# Nineteen mutants of a minibinder against RsfS

The target is ribosomal silencing factor RsfS from Pseudomonadota; the sequence shown may be one domain of it.

Target sequence: MPTNNFSEDGVSSSSEPQSTVSLSELILASLEDDKAEEIISIDLKGKTSIADSMIIASGRSTRQVAAIATNLATKIKHAGYAPPKIEGMEKADWVLIDAGDAIVHIFRPEVRSFYNLEKMWDMDISPDDFTPDKVLGS

Starting binder sequence: QNIIAMLLRLLLMAMRRRPGMSRREVREILDRMERFLPDPRFRRIKRRLEADPTQEAVRAQIREVEAAQ

Here is the predicted structure of the unmutated complex.
Amino acid sequence: MPTNNFSEDGVSSSSEPQSTVSLSELILASLEDDKAEEIISIDLKGKTSIADSMIIASGRSTRQVAAIATNLATKIKHAGYAPPKIEGMEKADWVLIDAGDAIVHIFRPEVRSFYNLEKMWDMDISPDDFTPDKVLGS
Amino acid sequence: QNIIAMLLRLLLMAMRRRPGMSRREVREILDRMERFLPDPRFRRIKRRLEADPTQEAVRAQIREVEAAQ
């Protein structure tokens, strides 16, 4: 029984879907099915630090936010991806879902507007955009 | 509710996904977060995490920030 210990297979299979849809397509479809609003997807490829993409959407209530997150996690698991990790379900005004190659944020609208998280990934945001005293007049 | 804790949770998620994330990658994420949130408290946390870029250190900073609210 020489080969029982070695298994390189357990590392690489998580990114291959069984269906014809990609992880991003699966996530977007789930959000649309649950009537999430203002769905955006930010391509993080080339940055390599956090994920391949960040998806941001809104739910009208904490109940809807929680339901969107729960249903998404179920769909990801049923599609054969690694089980997602979820943060923030207790308050459900802002839920983070680690879906492997994608990170998903589900917000209540006012929480989303307050943080404006998508600006963090704008490559053009720099000290110049911060409007230091000497550089920008308005 | 707490923007600093949220940013640290994003970093923790990235580190869990890539257990061998280099110090440079952690620094790049922290630099981006500081440009987004130019806050002296976050800058102090950033310096600590640059010196000790482990998941345990990030969790400790989250716990400290949330306890201070």

The structures here are computed models, and every change in binding is a prediction, not a laboratory measurement.

1. If R9→K and I29→L were made together in the starting design, binding to the target was likely to be better than the parent's (the parent being, in every trial, the best design so far). R9, on the binder's helix 1, formed a salt bridge with target E87. K9 kept that salt bridge and also lay against E87, presumably because lysine carries the same positive charge. On helix 2, I29 had touched target I50, while L29 touched target W121 instead. Elsewhere, binder M13 gained contact with E87, and the side chains of R17 and R18 gained hydrogen bonds to the target backbone at I50 and S49. The two mutations were not separated, so neither earns the credit alone. This mutant became the parent.

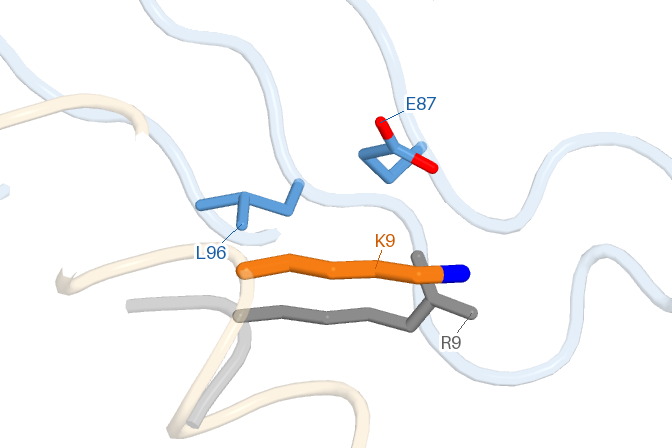
Close-up of R9→K, with the old side chain in gray, the new one in orange and target residues E87 and L96 in blue. Here and below, any dashes link polar atoms that lie close in one sampled model; the discussion ignores those that don't recur across predictions.

2. The Q1→R, L10→Y, R18→D variant's predicted binding to the target fell far short of the parent's. L10, on helix 1, had sat against target L96 and I103, both nonpolar. Q1, in the loop at the start of the chain, made only faint contact with K91 and Y115, while the side chain of R18 hydrogen-bonded to the target backbone at S49. The model could not place the mutant reliably, so its new contacts are unknown. One possible reason is that tyrosine was too bulky and polar for the place leucine had filled, but three mutations came together. The parent was kept.

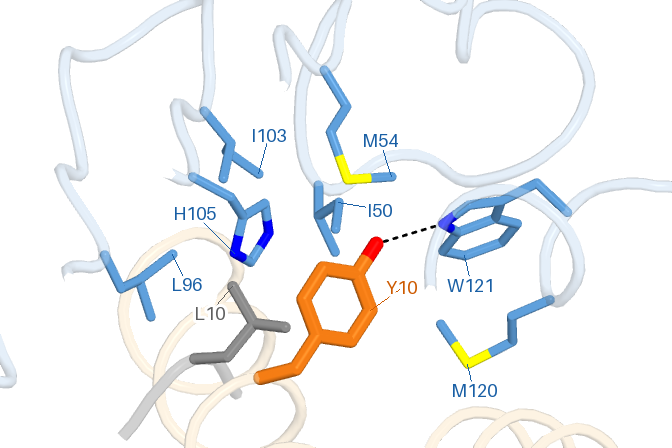
Close-up of L10→Y, with target residues I50, M54, L96, I103, H105, M120 and W121.

3. Summary for R32→F: a large predicted setback. R32, on helix 2, used its side chain to hydrogen-bond to the target backbone at K47 and M120, and it lay against M120 and W121. No trustworthy placement came back for the mutant. Phenylalanine's side chain cannot form hydrogen bonds of that kind, and in this parent their loss may have cost more than an aromatic ring could repay. The mutation was made alone, so the predicted loss belongs to it, at least in this parent, which was retained.

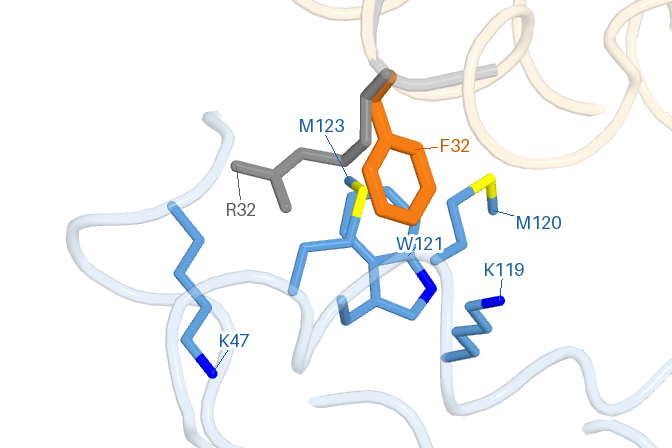
Close-up of R32→F, laid onto the earlier design's pose, with target residues K47, K119, M120, W121 and M123.

4. When R32→M was introduced into the parent, predicted binding to the target was weakened. The parent's arginine was the same one, with its hydrogen bonds to the target backbone at K47 and M120 and its contacts with M120 and W121. Methionine is long and flexible but uncharged, so it probably could not replace those hydrogen bonds. The mutant's position on the target was too uncertain to read new contacts. The parent stayed in place.

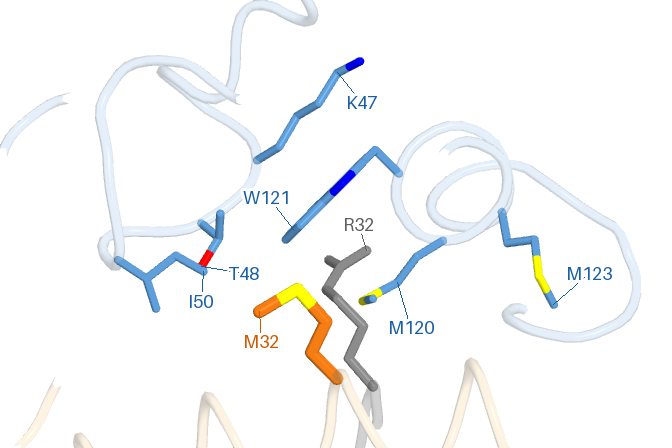
Close-up of R32→M, with target residues K47, T48, I50, M120, W121 and M123.

5. If Q1→W, R32→I and F36→W were made together, binding to the target was likely to be far poorer. F36, on helix 2, had rested against target Y115, L117 and M120, close to the region R32 reached. Q1 had little contact to lose. Isoleucine at 32 would again give up arginine's hydrogen bonds to the target backbone, which may be part of the explanation. The mutant had no dependable pose, and the three mutations cannot be told apart. The parent was unchanged.

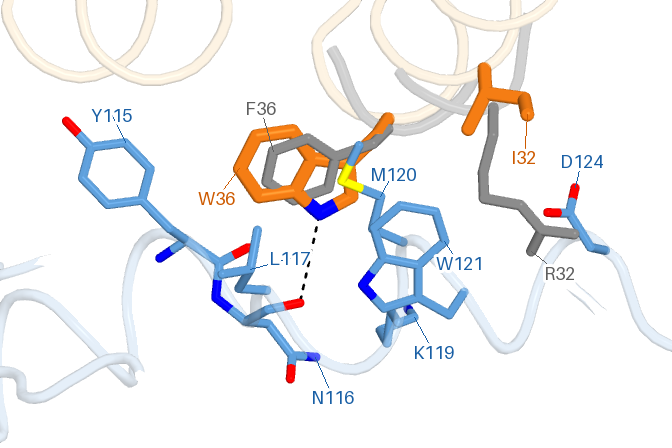
Close-up of F36→W and R32→I, with target residues Y115, N116, L117, K119, M120, W121 and D124.

6. The M6→T, R17→Y, R18→E variant's binding to the target was predicted to underperform the parent's by a wide margin. M6, on helix 1, had covered target W94. R17, near the end of that helix, formed a salt bridge with D98, touched G100, and hydrogen-bonded through its side chain to the target backbone at I50 and G100. R18, in the next loop, touched S49 and hydrogen-bonded to its backbone. Tyrosine has no positive charge to pair with D98, which may have hurt. With three mutations and no reliable pose, the blame cannot be divided. The parent carried on.

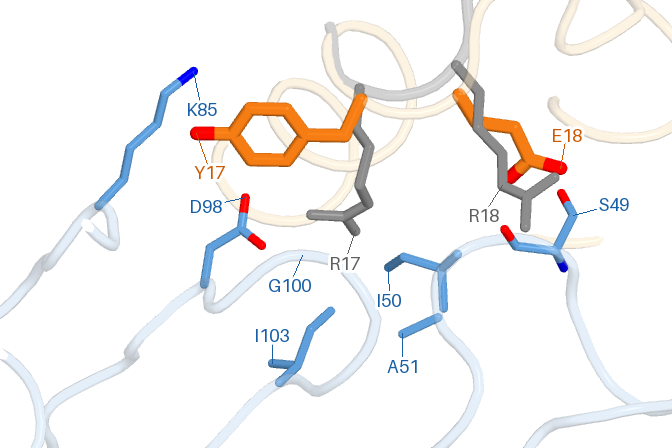
Close-up of R17→Y and R18→E, laid onto the earlier design's pose, with target residues S49, I50, A51, K85, D98, G100 and I103.

7. Summary for M6→E with F36→I: a large predicted setback. In the parent, M6 sat against target W94, and F36 reached Y115, L117 and M120. Glutamate would set a negative charge where a nonpolar side chain had met a large aromatic one, a plausible source of trouble. Isoleucine at 36 is smaller than phenylalanine, though still nonpolar. The mutant could not be positioned with confidence, and neither mutation was tested alone. The parent remained.

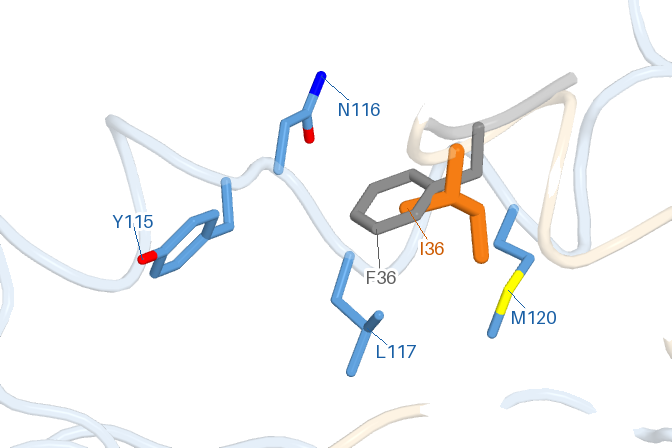
Close-up of F36→I, laid onto the earlier design's pose, with target residues Y115, N116, L117 and M120.

8. When R17→L and R32→T were introduced into the parent, predicted binding to the target was greatly weakened. Two arginines were lost at once: R17, with its salt bridge to D98 and hydrogen bonds to the target backbone at I50 and G100, and R32, with its hydrogen bonds to the backbone at K47 and M120. Leucine can make no polar contact through its side chain, and threonine is much shorter than arginine, so much of this network was probably lost. The model gave no clear view of the mutant's interface, and the two effects stay tangled. The parent was kept.

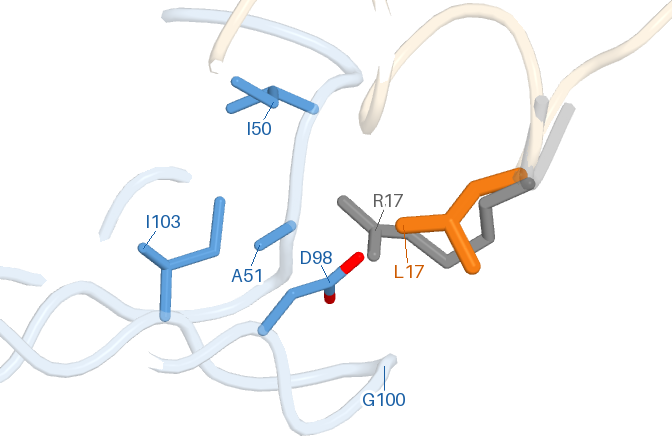
Close-up of R17→L, laid onto the earlier design's pose, with target residues I50, A51, D98, G100 and I103.

9. If Q1→F and R16→Y were made together, binding to the target was likely to be poorer. Q1 made only light contact with target K91 and Y115. R16, on helix 1, lay near K85, another positive charge, so replacing it with neutral tyrosine would remove a repulsion. That makes the result hard to explain from the parent's contacts, and the mutant's own pose was too doubtful to help. The parent did not change.

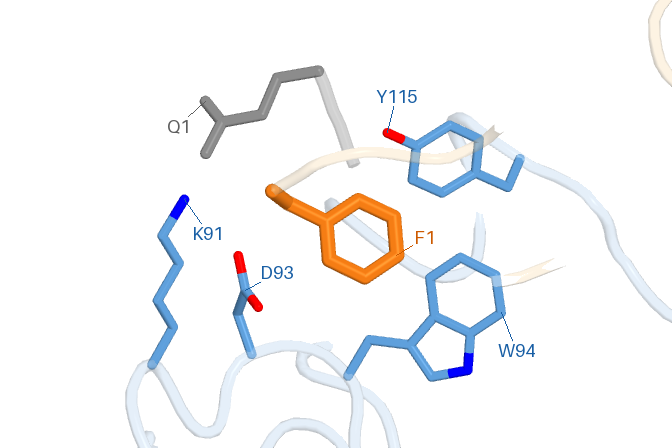
Close-up of Q1→F, laid onto the earlier design's pose, with target residues K91, D93, W94 and Y115.

10. The R17→N, E25→L variant's predicted binding to the target roughly paralleled the parent's. N17 lost the salt bridge with D98 and the hydrogen bonds to the target backbone, but it kept a hydrogen bond to D98 and contact with G100. On helix 2, E25 had hydrogen-bonded to target S49, whereas L25 only grazed it. Binder L10 gained contact with target M54. Asparagine is polar, which may be why it held on to D98 without a charge, though the paired mutations could also have offset each other. With no predicted gain, the parent was retained.

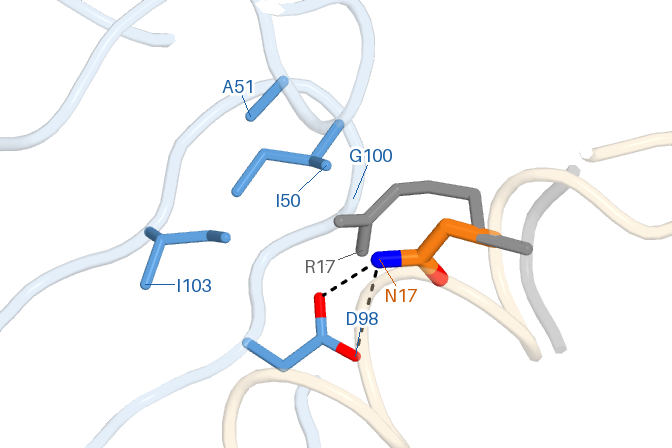
Close-up of R17→N, with target residues I50, A51, D98, G100 and I103.

11. Summary for F36→L with I45→V: a predicted improvement. L36 kept contact with target L117 and M120 but gave up Y115, and binder R32 lost its contact with M120. Residue 45, on helix 3, had no steady contact with the target before or after, so any effect it had was probably indirect. Leucine may have suited this nonpolar patch because it is less bulky than phenylalanine, but the mutations were not separated. The mutant became the new parent.

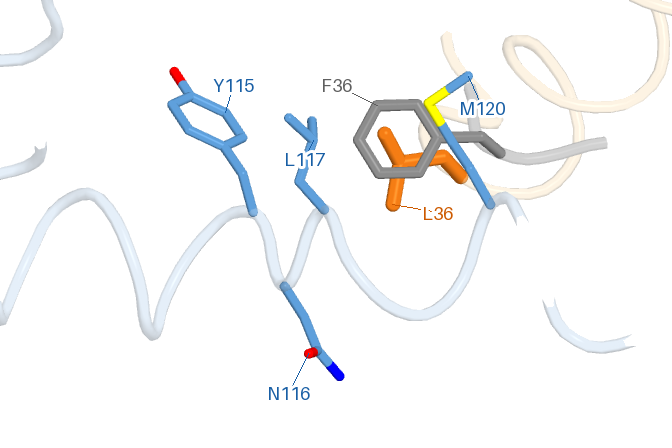
Close-up of F36→L, with target residues Y115, N116, L117 and M120.

12. When R17→S, E25→Y and L36→D were introduced into the parent, predicted binding to the target was greatly weakened. R17 had paired with D98, hydrogen-bonded to the target backbone at G100 and touched G100 as well. E25 now made only marginal contact with S49, and L36 rested against L117 and M120. Aspartate would place a charge against those nonpolar residues, a likely problem, though the other two mutations may have contributed. The mutant's binding pose was unclear. The parent was carried forward.

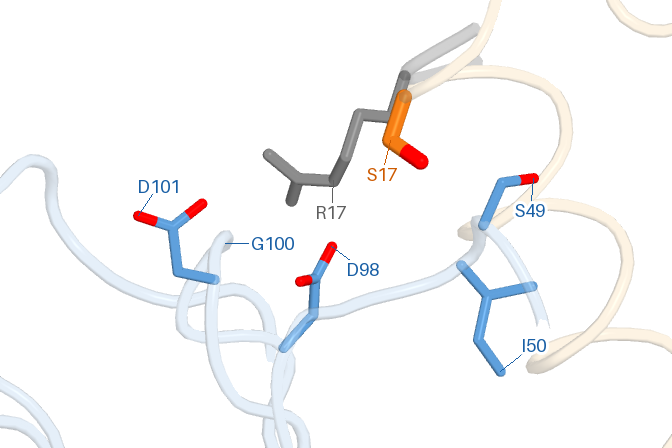
Close-up of R17→S, laid onto the earlier design's pose, with target residues S49, I50, D98, G100 and D101.

13. If Q1→T was made, binding to the target was likely to be better. In the parent, Q1 had no steady contact with the target. T1, in the same loop, formed a hydrogen bond to target D93. Threonine is small and polar, and this new bond is a reasonable explanation for the gain. Because the mutation was made alone, the predicted improvement can be assigned to it. The mutant became the parent.

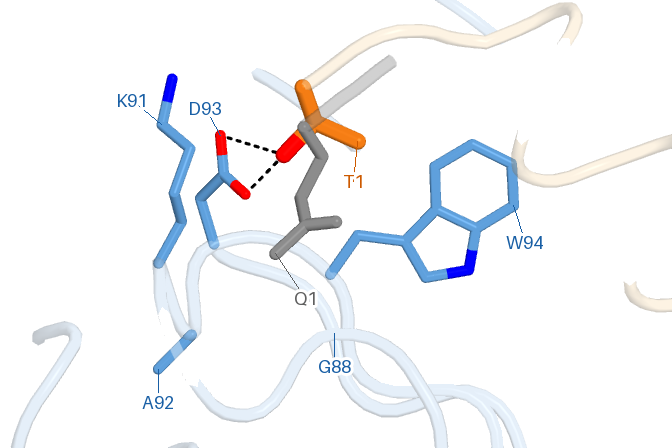
Close-up of Q1→T, with target residues G88, K91, A92, D93 and W94.

14. The L29→I variant's predicted binding to the target underperformed the parent's. This single mutation restored the original residue on helix 2. Both L29 and I29 touched target I50, so the local contact looked the same. The one recorded loss was elsewhere, where binder M13 no longer touched K85. The two side chains are equal in size and both nonpolar, and the contacts do not really explain the drop. The parent kept its leucine.

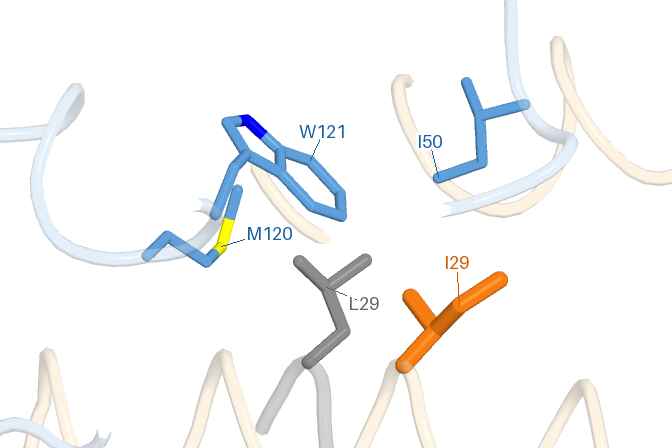
Close-up of L29→I, with target residues I50, M120 and W121.

15. Summary for I3→P: a predicted improvement. I3, near the start of helix 1, had touched both W94 and Y115 of the target. P3 kept only Y115. A gain alongside a lost contact is not something the interface explains, so the cause is best left open. The mutation was made alone, however, and the predicted benefit is its own. The mutant became the parent.

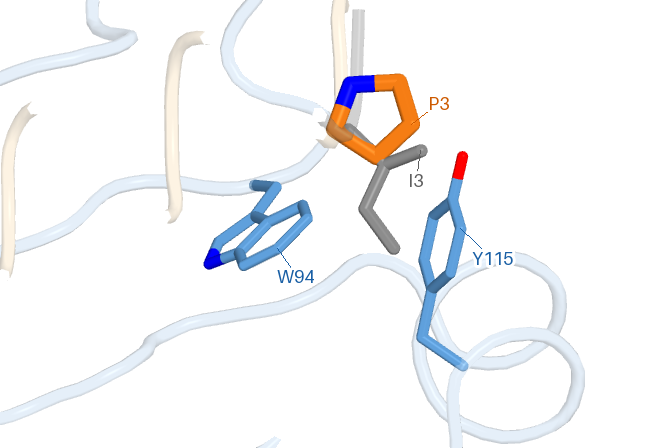
Close-up of I3→P, with target residues W94 and Y115.

16. When L29→I, R32→F and L37→Y were introduced into the parent, predicted binding to the target was improved. I29 still touched I50. F32 gave up arginine's hydrogen bond to the target backbone at M120 but lay against L44, T48 and W121. In the loop after helix 2, L37 had barely met Y115, whereas Y37 sat firmly against it. The binder also shifted on the target: T1 gained a hydrogen bond from its own backbone to Y115, P3 regained W94, L10 reached I50, and R17 lost its hydrogen bond to the backbone at I50. New aromatic contacts at 32 and 37 may have helped. R32→F and L29→I had each looked unfavorable alone in earlier parents, so the result belongs to the combination in this setting. The mutant became the parent.

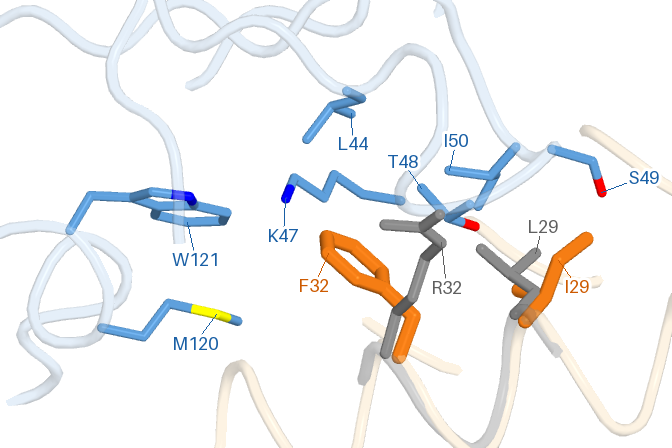
Close-up of R32→F and L29→I, with the old binder laid onto the new pose and target residues L44, K47, T48, S49, I50, M120 and W121.

17. If F32→L was made, binding to the target was likely to be far poorer. L32 still touched W121 but lost L44 and T48. The pose moved again. R17 gained hydrogen bonds to the target backbone at I50 and G100, and R18 gained contact with S49, while P3 lost W94, M6 lost E87 and L10 lost D98. Leucine is smaller than phenylalanine and not aromatic, so it probably filled this site less well. As a single mutation, it shows how much the prediction relied on F32 in this parent, which was kept.

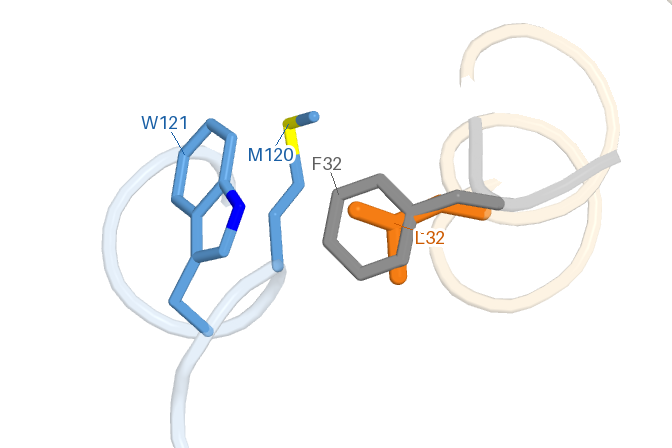
Close-up of F32→L, with the old binder laid onto the new pose and target residues M120 and W121.

18. The K9→H, F32→V variant's predicted binding to the target fell far below the parent's. H9 touched E87 and L96 but no longer formed the salt bridge K9 had made with E87. V32 met only M120, losing L44, T48 and W121. The pose shifted, costing T1 its backbone hydrogen bond to Y115, P3 its contact with W94 and L10 its contact with L96. R16 moved close to the like charge of K85, although R17 gained a salt bridge with D52 and contact with A51. Valine's small size probably left the site at 32 poorly filled, but the share due to K9→H is unknown. The parent stayed.

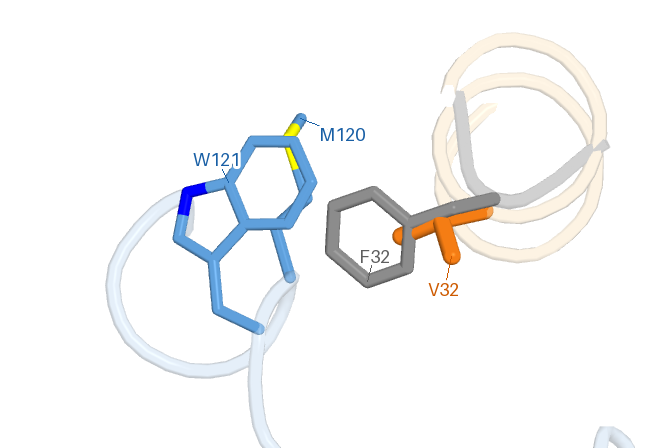
Close-up of F32→V, with the old binder laid onto the new pose and target residues M120 and W121.

19. Summary for T1→S with L36→W: a large predicted setback. S1 kept its hydrogen bond to D93 and its backbone hydrogen bond to Y115 but lost contact with W94. W36 still touched M54, M120 and W121, and it exchanged its packing against L117 for a hydrogen bond to that residue's backbone. Binder L10 lost D98. Tryptophan is much larger than leucine and may have crowded the site, yet so many contacts survived that the size of the drop is not well explained. The parent was kept.

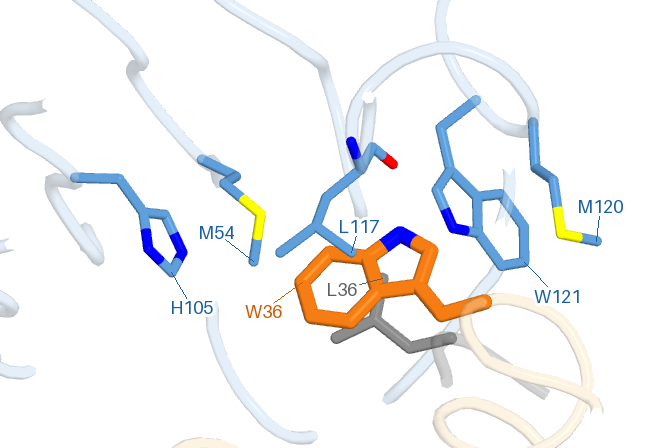
Close-up of L36→W, with target residues M54, H105, L117, M120 and W121.

The overall best design was therefore the mutant from trial 16, predicted to bind far better than the starting design.

Final binder sequence: TNPIAMLLKLLLMAMRRRPGMSRREVREILDFMERLYPDPRFRRVKRRLEADPTQEAVRAQIREVEAAQ

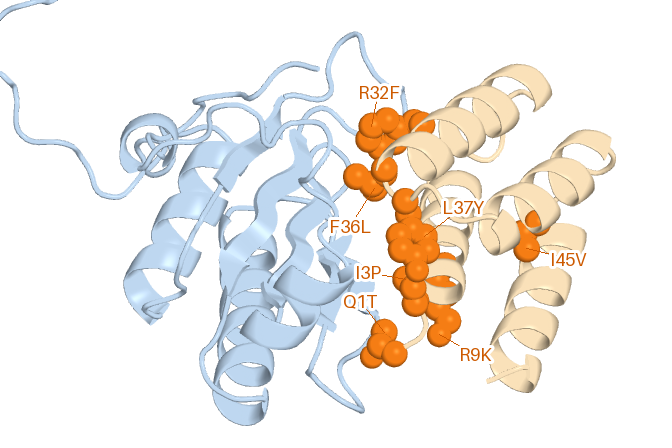
The whole final complex, with the target in pale blue, the binder in pale orange and the side chains that differ from the start as orange spheres.

What does this target want from a binder? The predictions favor a helix 1 that is nonpolar where M6, L10 and M13 meet W94, L96 and I103 of the target, with positive charge at its edges. Lysine at 9 suits E87, and arginine at 17 suits D98. Asparagine at 17 held its own in one pairing, while tyrosine, leucine and serine appeared only in mutants predicted to be far worse. Threonine or glutamate at 6, tyrosine at 10 and an acidic residue at 18 are best avoided, with the caution that none was tested alone.

At the start of the chain, a small polar threonine at 1 and a proline at 3 were each favored on their own evidence. Arginine, tryptophan and phenylalanine at 1 appeared only in losing combinations.

On helix 2, position 36 favored leucine against L117, M120 and their neighbors. Aspartate, isoleucine and tryptophan there all came in losing mutants, but always with other mutations. Position 32 depends on its surroundings: arginine served the early parents, while phenylalanine, beside Y37 and I29, served the final one, where leucine alone was predicted to be far worse. Position 29 accepts isoleucine or leucine, depending on the rest of the design. The broader lesson is to match charge with opposite charge, keep the nonpolar patches nonpolar and well filled, and retest a rejected mutation once its neighbors have changed.